Side-chain edits to a minibinder directed against a PadR family regulator

The target was a PadR family transcriptional regulator from Bacillota, possibly represented here by a single domain. Its site combined a helical surface bearing aromatic and small residues with neighbouring loops rich in lysine and arginine.

Target sequence: MKKKDRFSEPSLFVLISLAEKNCHGYAIMEDIEKNYNIKLGAGTLYGAITRLEKAGFIQVLESNDRKKPYKLTDAGREYLSNQIKEIQEITALGAKRLGLI

Starting design, a helical minibinder of 93 residues: HAEELKKTLKELREFLKEFDGVDDEDMPDFIDEVNSVIVEFQRVVNAVEDEAEENGLEEIEPEDARLIRQNQAVIAELYQKIDARFEEIRRAQ

Folding the sequences together gives this model.
């Protein structure tokens, strides 16, 4: 299991996108690419979606069409909140050691 | 689970046949349709793996493994084609 997948992973970016609103995978991809100025591959995005759904952090919503939107679950919201808190602690320590604070 | 894996394989192969006929403006919806089937495929894979684990098996059934590999190959080709199309669209901007 790669350490990189747990912190700056597309999974975290997917959770952040769905924290704003429920949306389809393509809209999540556009949101990530716009806000972080990066390019995701379709496989990278849907790999993250699959892992998050298996973990119970997001769920597929029923829809009348063939494409289905996703939503952030209560568990996913709690997980995201904890991840954000950890990132804030890491950046605070880094900033202190660099003399920025 | 073999019948479910055959169903997703058939659907993915149909998407692959349809790909060249999808206009750029329809590509977002097409991609979301493809990915809805890929999510379903992954749910079946998880069920196959969970069942094997529950029964104390170290490996899944050979037919299921073969069908999983077939689905994965089509998915990889679809992702390659989708990513290439977006590269063209971005460059045309």
């Amino acid at each position: 299991m790669k350490k990189k997948d747990r912190f700056s992973e597309p999974s975290l970016f997917v959770l952040i996108s769905l924290a704003e609103k429920n949306c389809h995978g393509y809209a999540i991809m556009e949101d990530i690419e716009k806000n972080y100025n990066i390019k995701l591959g379709a496989g990278t995005l849907y790999g993250a979606i699959t892992r998050l759904e298996k973990a119970g952090f997001i769920q597929v919503l029923e829809s009348n069409d063939r494409k289905k939107p996703y939503k952030l679950t209560d568990a996913g919201r709690e997980y995201l909140s904890n991840q954000i808190k950890e990132i804030q602690e890491i950046t605070a320590l880094g900033a202190k050691r660099l003399g920025l604070i | 689970h073999a019948e479910e894996l055959k169903k997703t394989l058939k659907e993915l192969r149909e998407f692959l046949k349809e790909f060249d006929g999808v206009d750029d403006e329809d590509m977002p919806d097409f991609i979301d349709e493809v990915n809805s089937v890929i999510v379903e495929f992954q749910r079946v894979v998880n069920a196959v793996e969970d069942e094997a684990e529950e029964n104390g098996l170290e490996e899944i059934e050979p037919e299921d493994a073969r069908l999983i590999r077939q689905n994965q190959a089509v998915i990889a080709e679809l992702y390659q084609k989708i990513d290439a199309r977006f590269e063209e669209i971005r460059r045309a901007q």

Helix 2 of the binder lay across target Y26, Y46 and Y70 and the basic loop from R66 to K68, while helix 3 faced target M29, K39, A42 and G43. Each variant was made from, and compared with, the best design up to that point, called the working design. Nothing was measured experimentally; all structures and binding effects were computational predictions.

1. The edit D83→Q replaced an aspartate in binder helix 3 that hydrogen-bonded to the backbone of target A42. Against the target, the glutamine form was predicted to perform worse than the working design and was set aside. It could not be placed reliably on the site. A short carboxylate is well suited to accepting a backbone hydrogen bond, and the longer, neutral amide probably could not reproduce that arrangement.

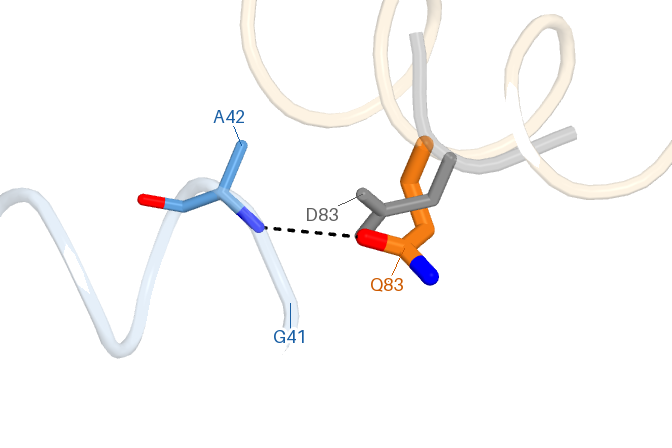
Binder edit D83→Q beside target G41 and A42, with the old side chain in gray, the new one in orange and target residues in blue. The close-ups each come from a single predicted structure, whose polar contacts are dashed; only those that persist from model to model count as bonds in the text.

2. In binder helix 2, D32→S shortened a residue that lay against target Y26 and K67 and hydrogen-bonded to the Y26 backbone and to Y46. The computed result was a setback, and D32 stayed. No dependable binding geometry emerged. Serine can form hydrogen bonds, but presumably lacked the reach and charge to replace the aspartate.

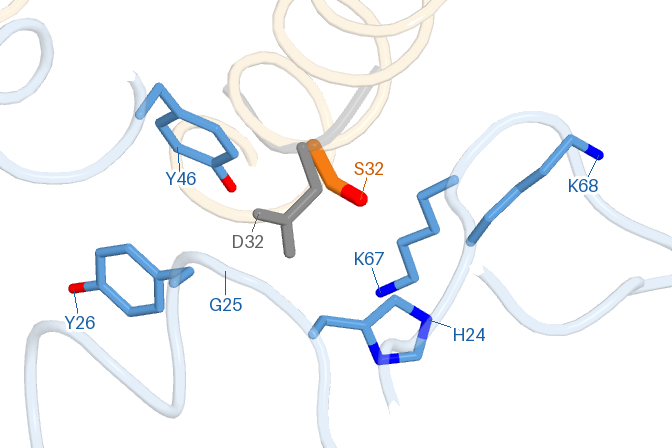
D32→S, laid onto the earlier design's pose, with target H24, G25, Y26, Y46, K67 and K68.

3. One turn earlier in the helix, D29→S removed a carboxylate that rested against target K67 and formed a salt bridge with it. The variant was modelled as probably a worse binder and was dropped. Its position on the target was uncertain, plausibly because a neutral hydroxyl could not replace the attraction to the lysine.

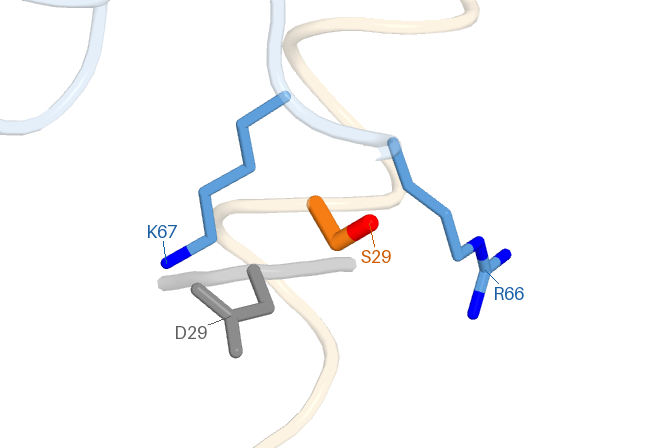
D29→S with target R66 and K67.

4. The edit D29→L exchanged the same partner of target K67 for a nonpolar residue of similar shape. This binder was predicted to underperform the working design and was not kept. No trustworthy complex was obtained, suggesting that any hydrophobic contact with the lysine's carbon chain was a poor substitute for charge pairing.

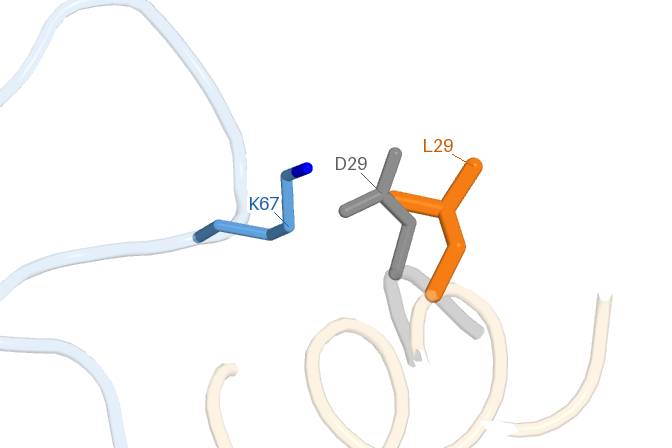
D29→L with target K67.

5. In binder helix 1, F15→L replaced a ring that lay against target R66. The binder bearing leucine underperformed the working design in the prediction, so F15 was retained. Its contacts could not be assigned with confidence. An aromatic face offers arginine a broad, favorable surface, which the smaller aliphatic side chain may have failed to supply.

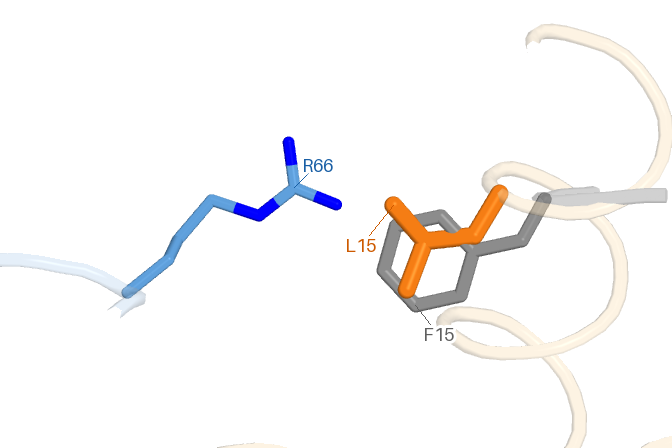
F15→L with target R66.

6. The edit D83→L put a hydrocarbon side chain where the binder's aspartate bonded to the backbone of target A42. It was predicted to disfavor complex formation and was discarded. As with glutamine, the binding mode was unresolved. Leucine's side chain cannot accept a hydrogen bond, and both results pointed to a need for a compact, charged acceptor.

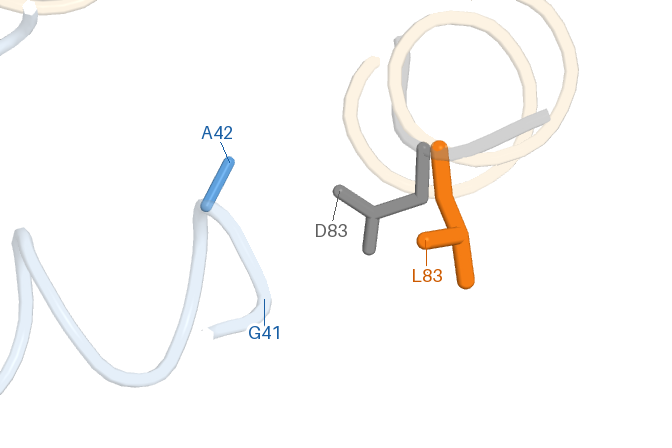
D83→L, laid onto the earlier design's pose, with target G41 and A42.

7. In binder helix 2, S36→E replaced a serine that hydrogen-bonded to the backbone of target R66 and K68. The glutamate form was predicted to perform worse than the working design and was not adopted. It had no reliable placement. Although its charge complemented the basic loop, glutamate was probably too long for so close an approach to the main chain.

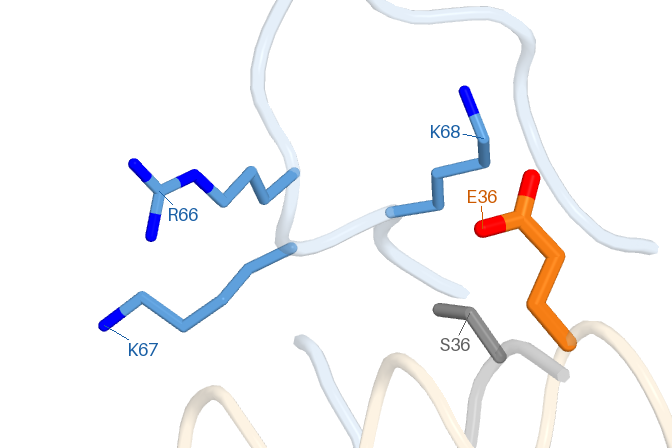
S36→E with target R66, K67 and K68.

8. The edit S36→R put a long, positive residue at the same contact with the backbone of target R66 and K68. This was also a computed setback, and serine remained. The arrangement of the complex was again uncertain. Since either charge fared poorly, added bulk and loss of the hydroxyl's bonds were the likeliest shared causes.

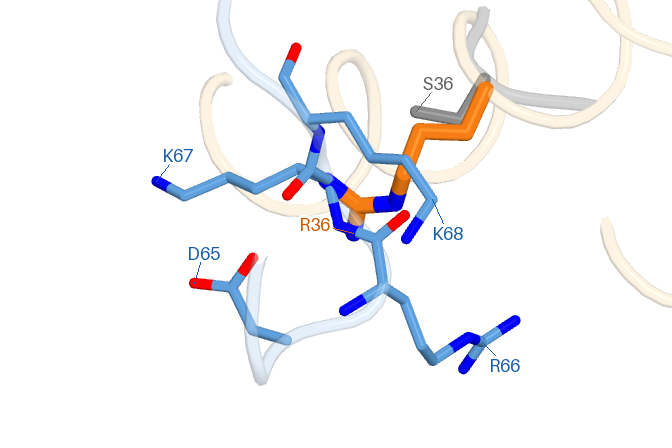
S36→R, laid onto the earlier design's pose, with target D65, R66, K67 and K68.

9. The edit D32→Q lengthened and neutralized the binder residue that engaged target Y26, Y46 and K67. The prediction marked it as probably a worse binder, and it was dropped. No well-defined complex resulted. With neither serine nor glutamine sufficient, the position seemed to depend on aspartate's length, its charge or both.

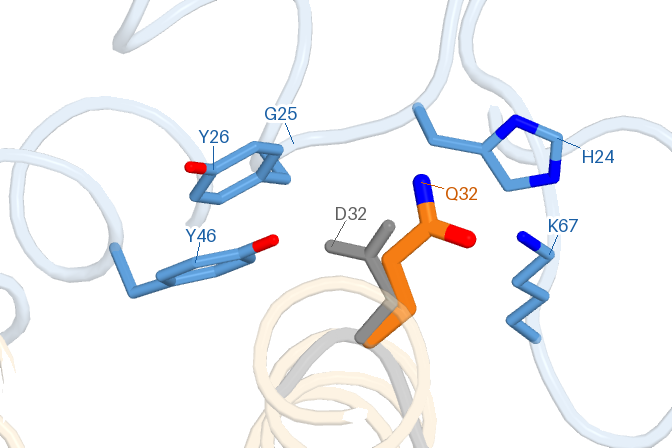
D32→Q, laid onto the earlier design's pose, with target H24, G25, Y26, Y46 and K67.

10. With D29→W, a large aromatic residue replaced the binder's salt-bridge partner for target K67. This binder was expected to underperform the working design and was set aside. Its orientation could not be established. Tryptophan can associate with lysine through its ring face, but apparently that did not compensate for the missing carboxylate.

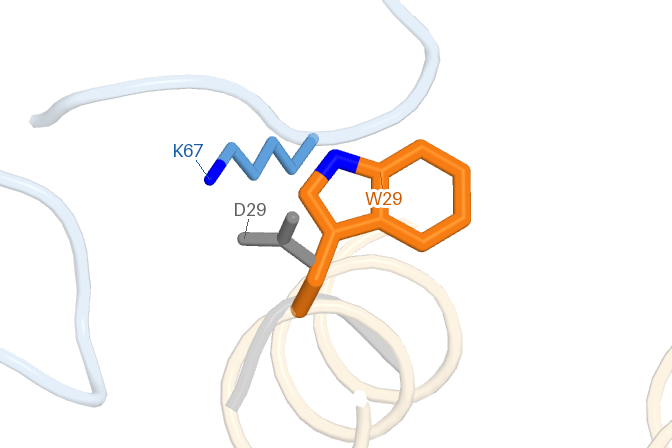
D29→W, laid onto the earlier design's pose, with target K67.

11. The edit D29→Q offered a polar amide in place of the acid paired with target K67. The binder bearing it fell below the working design in predicted binding, so the starting sequence still stood. It too lacked a credible placement. Small, aliphatic, aromatic and amide replacements all removed the negative charge, which was therefore probably the feature that mattered.

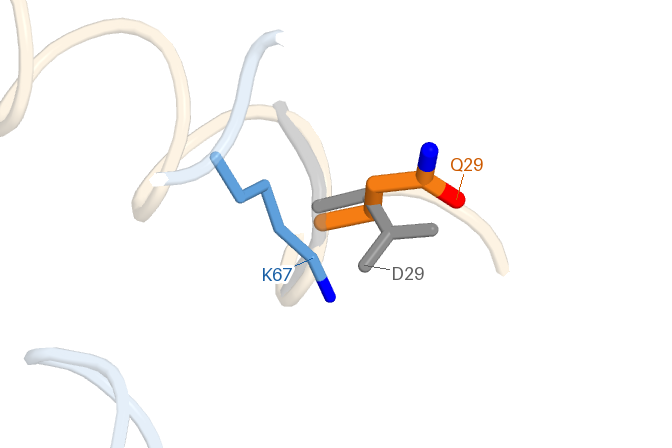
D29→Q with target K67.

12. In binder helix 2, I31→F enlarged a residue that had no consistent contact with the target. The edit was predicted to favor complex formation strongly, and this variant became the working design. The new ring nestled among target Y26, M29, A42, L45 and Y46, while binder R43 gained contact with target V60. Phenylalanine appeared to fill a hydrophobic pocket beyond the reach of isoleucine, and burial of that surface likely explained the large gain.

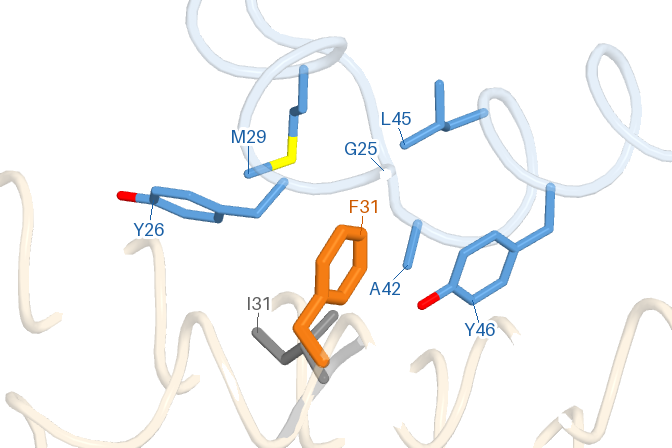
I31→F with target G25, Y26, M29, A42, L45 and Y46.

13. In binder helix 3, E87→Y replaced a glutamate that formed a salt bridge with target K39. The tyrosine form was predicted to perform on a par with the working design and was not carried forward. Y87 made no persistent contact with the target. The lost ion pair thus seemed to contribute little, in contrast to the one at binder D29.

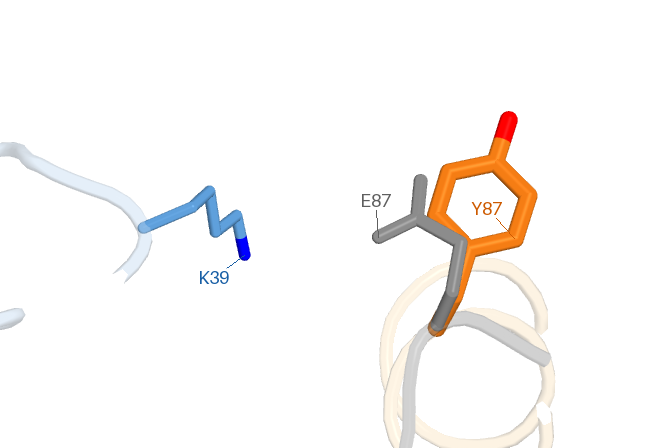
E87→Y with target K39.

14. The edit Y79→F removed the hydroxyl from a ring in binder helix 3 that, in the working design, lay over target A42 and G43. The computed result was an improvement, and the edit was kept. F79 preserved those contacts and also met target Y46, although binder R43 lost touch with target V60. A wholly nonpolar ring probably suited this patch because it could settle closely without stripping water from a hydroxyl.

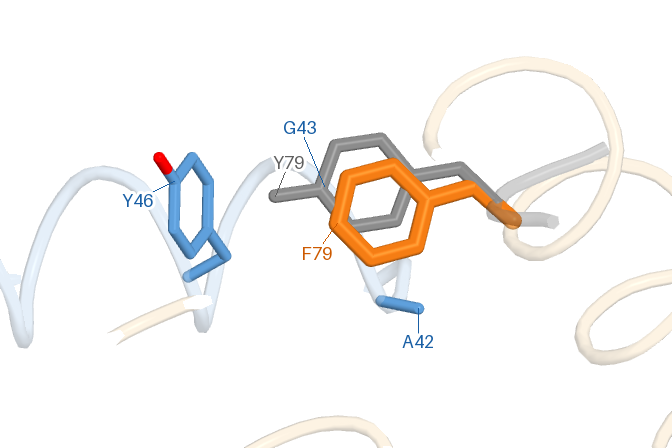
Y79→F with target A42, G43 and Y46.

15. In binder helix 2, N35→L replaced an amide that at this stage hydrogen-bonded to target Y70. The variant was modelled as probably a better binder and became the working design. Leucine gave up the hydrogen bond and pressed against target Y46 and Y70. Nonpolar contact with these rings was presumably worth more than a polar bond formed in competition with water.

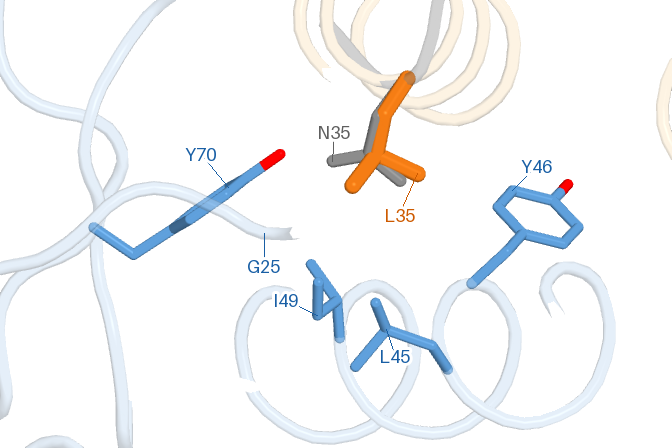
N35→L with target G25, L45, Y46, I49 and Y70.

16. The edit F86→Y added a hydroxyl to a ring in binder helix 3 that rested on target Y26 and M29. This binder was predicted to underperform the working design, and F86 was retained. Tyrosine touched the same residues, and binder F31 gained contact with target G25, so the contacts did not explain the decline. A cost of partly burying the hydroxyl was one possibility.

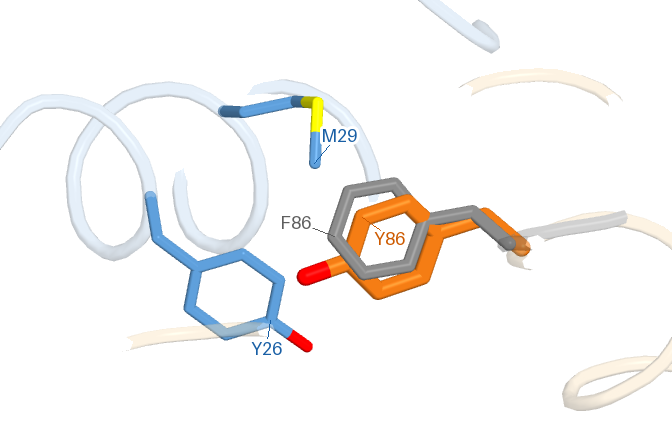
F86→Y with target Y26 and M29.

17. In binder helix 2, I38→A trimmed a branched side chain that leaned on target Y46. The binder bearing alanine outperformed the working design in the prediction and replaced it. A38 still touched Y46, and its backbone now hydrogen-bonded to that tyrosine. Binder V39 also gained contact with Y46, whereas binder Q42 lost its hydrogen bond to it. Removing bulk probably let the target's ring sit closer to the helix.

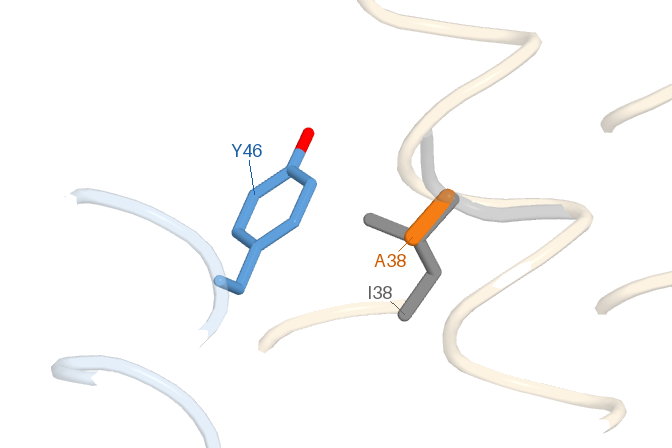
I38→A with target Y46.

18. Farther along binder helix 2, N55→E introduced a charge at a position with no sustained target contact. The edit was predicted to leave complex formation essentially unaffected and was not kept. Glutamate likewise found no partner, and was presumably too far from the site to matter.

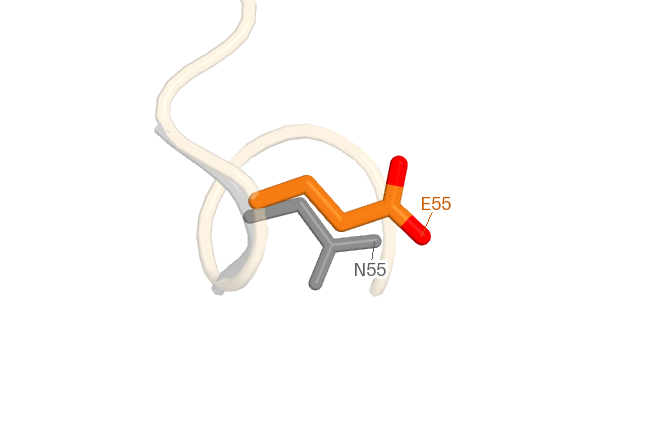
N55→E, with no target residue near enough to be drawn.

19. The edit E87→D shortened an acid in binder helix 3 that by then only grazed target K39. The aspartate form was predicted to perform about as well as the working design, which stayed unchanged. D87 formed a salt bridge with K39. Together with the tyrosine variant, this suggested that the pairing was dispensable, perhaps because solvent screened it.

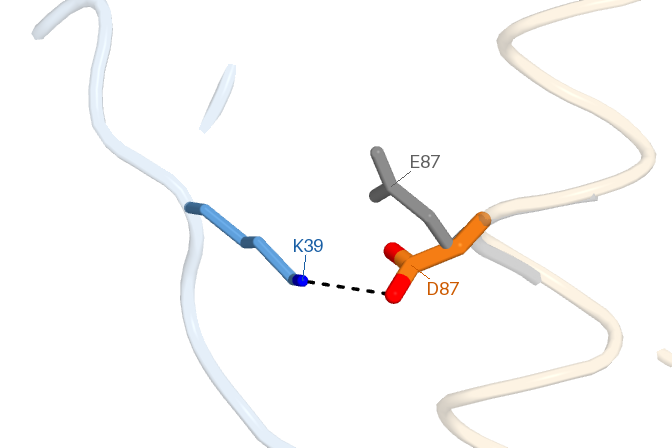
E87→D with target K39.

The best design overall was variant 17, which carried I31→F, N35→L, I38→A and Y79→F. It was predicted to bind far better than the starting design, and its interface was modelled with confidence.

Final sequence: HAEELKKTLKELREFLKEFDGVDDEDMPDFFDEVLSVAVEFQRVVNAVEDEAEENGLEEIEPEDARLIRQNQAVIAELFQKIDARFEEIRRAQ

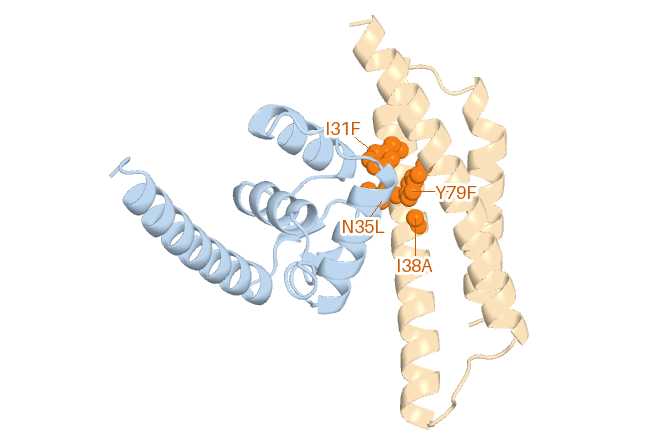
The whole final complex, with the target in pale blue, the binder in pale orange and side chains that differ from the start as orange spheres.

For this target, the predictions favored a closely fitted hydrophobic centre. The largest gain came from phenylalanine at binder position 31, reaching into the pocket lined by target Y26, M29, A42 and L45. Around target Y46, the preferred binder residues were leucine at 35, a small alanine at 38 and phenylalanine at 79. At both 79 and 86, phenylalanine was favored over tyrosine, arguing against hydroxyls on these rings.

Around that centre, the predictions favored short polar side chains on the binder: D29 paired with target K67, and D32, S36 and D83 bonded to the target backbone at Y26, K68 and A42, respectively. The changes to avoid were neutral replacements for these aspartates, long charged residues at 36 and leucine in place of binder F15, although all were examined only in the starting design. Binder positions 55 and 87 were indifferent to the edits tried, so an added charge or salt bridge was not in itself enough to improve predicted binding.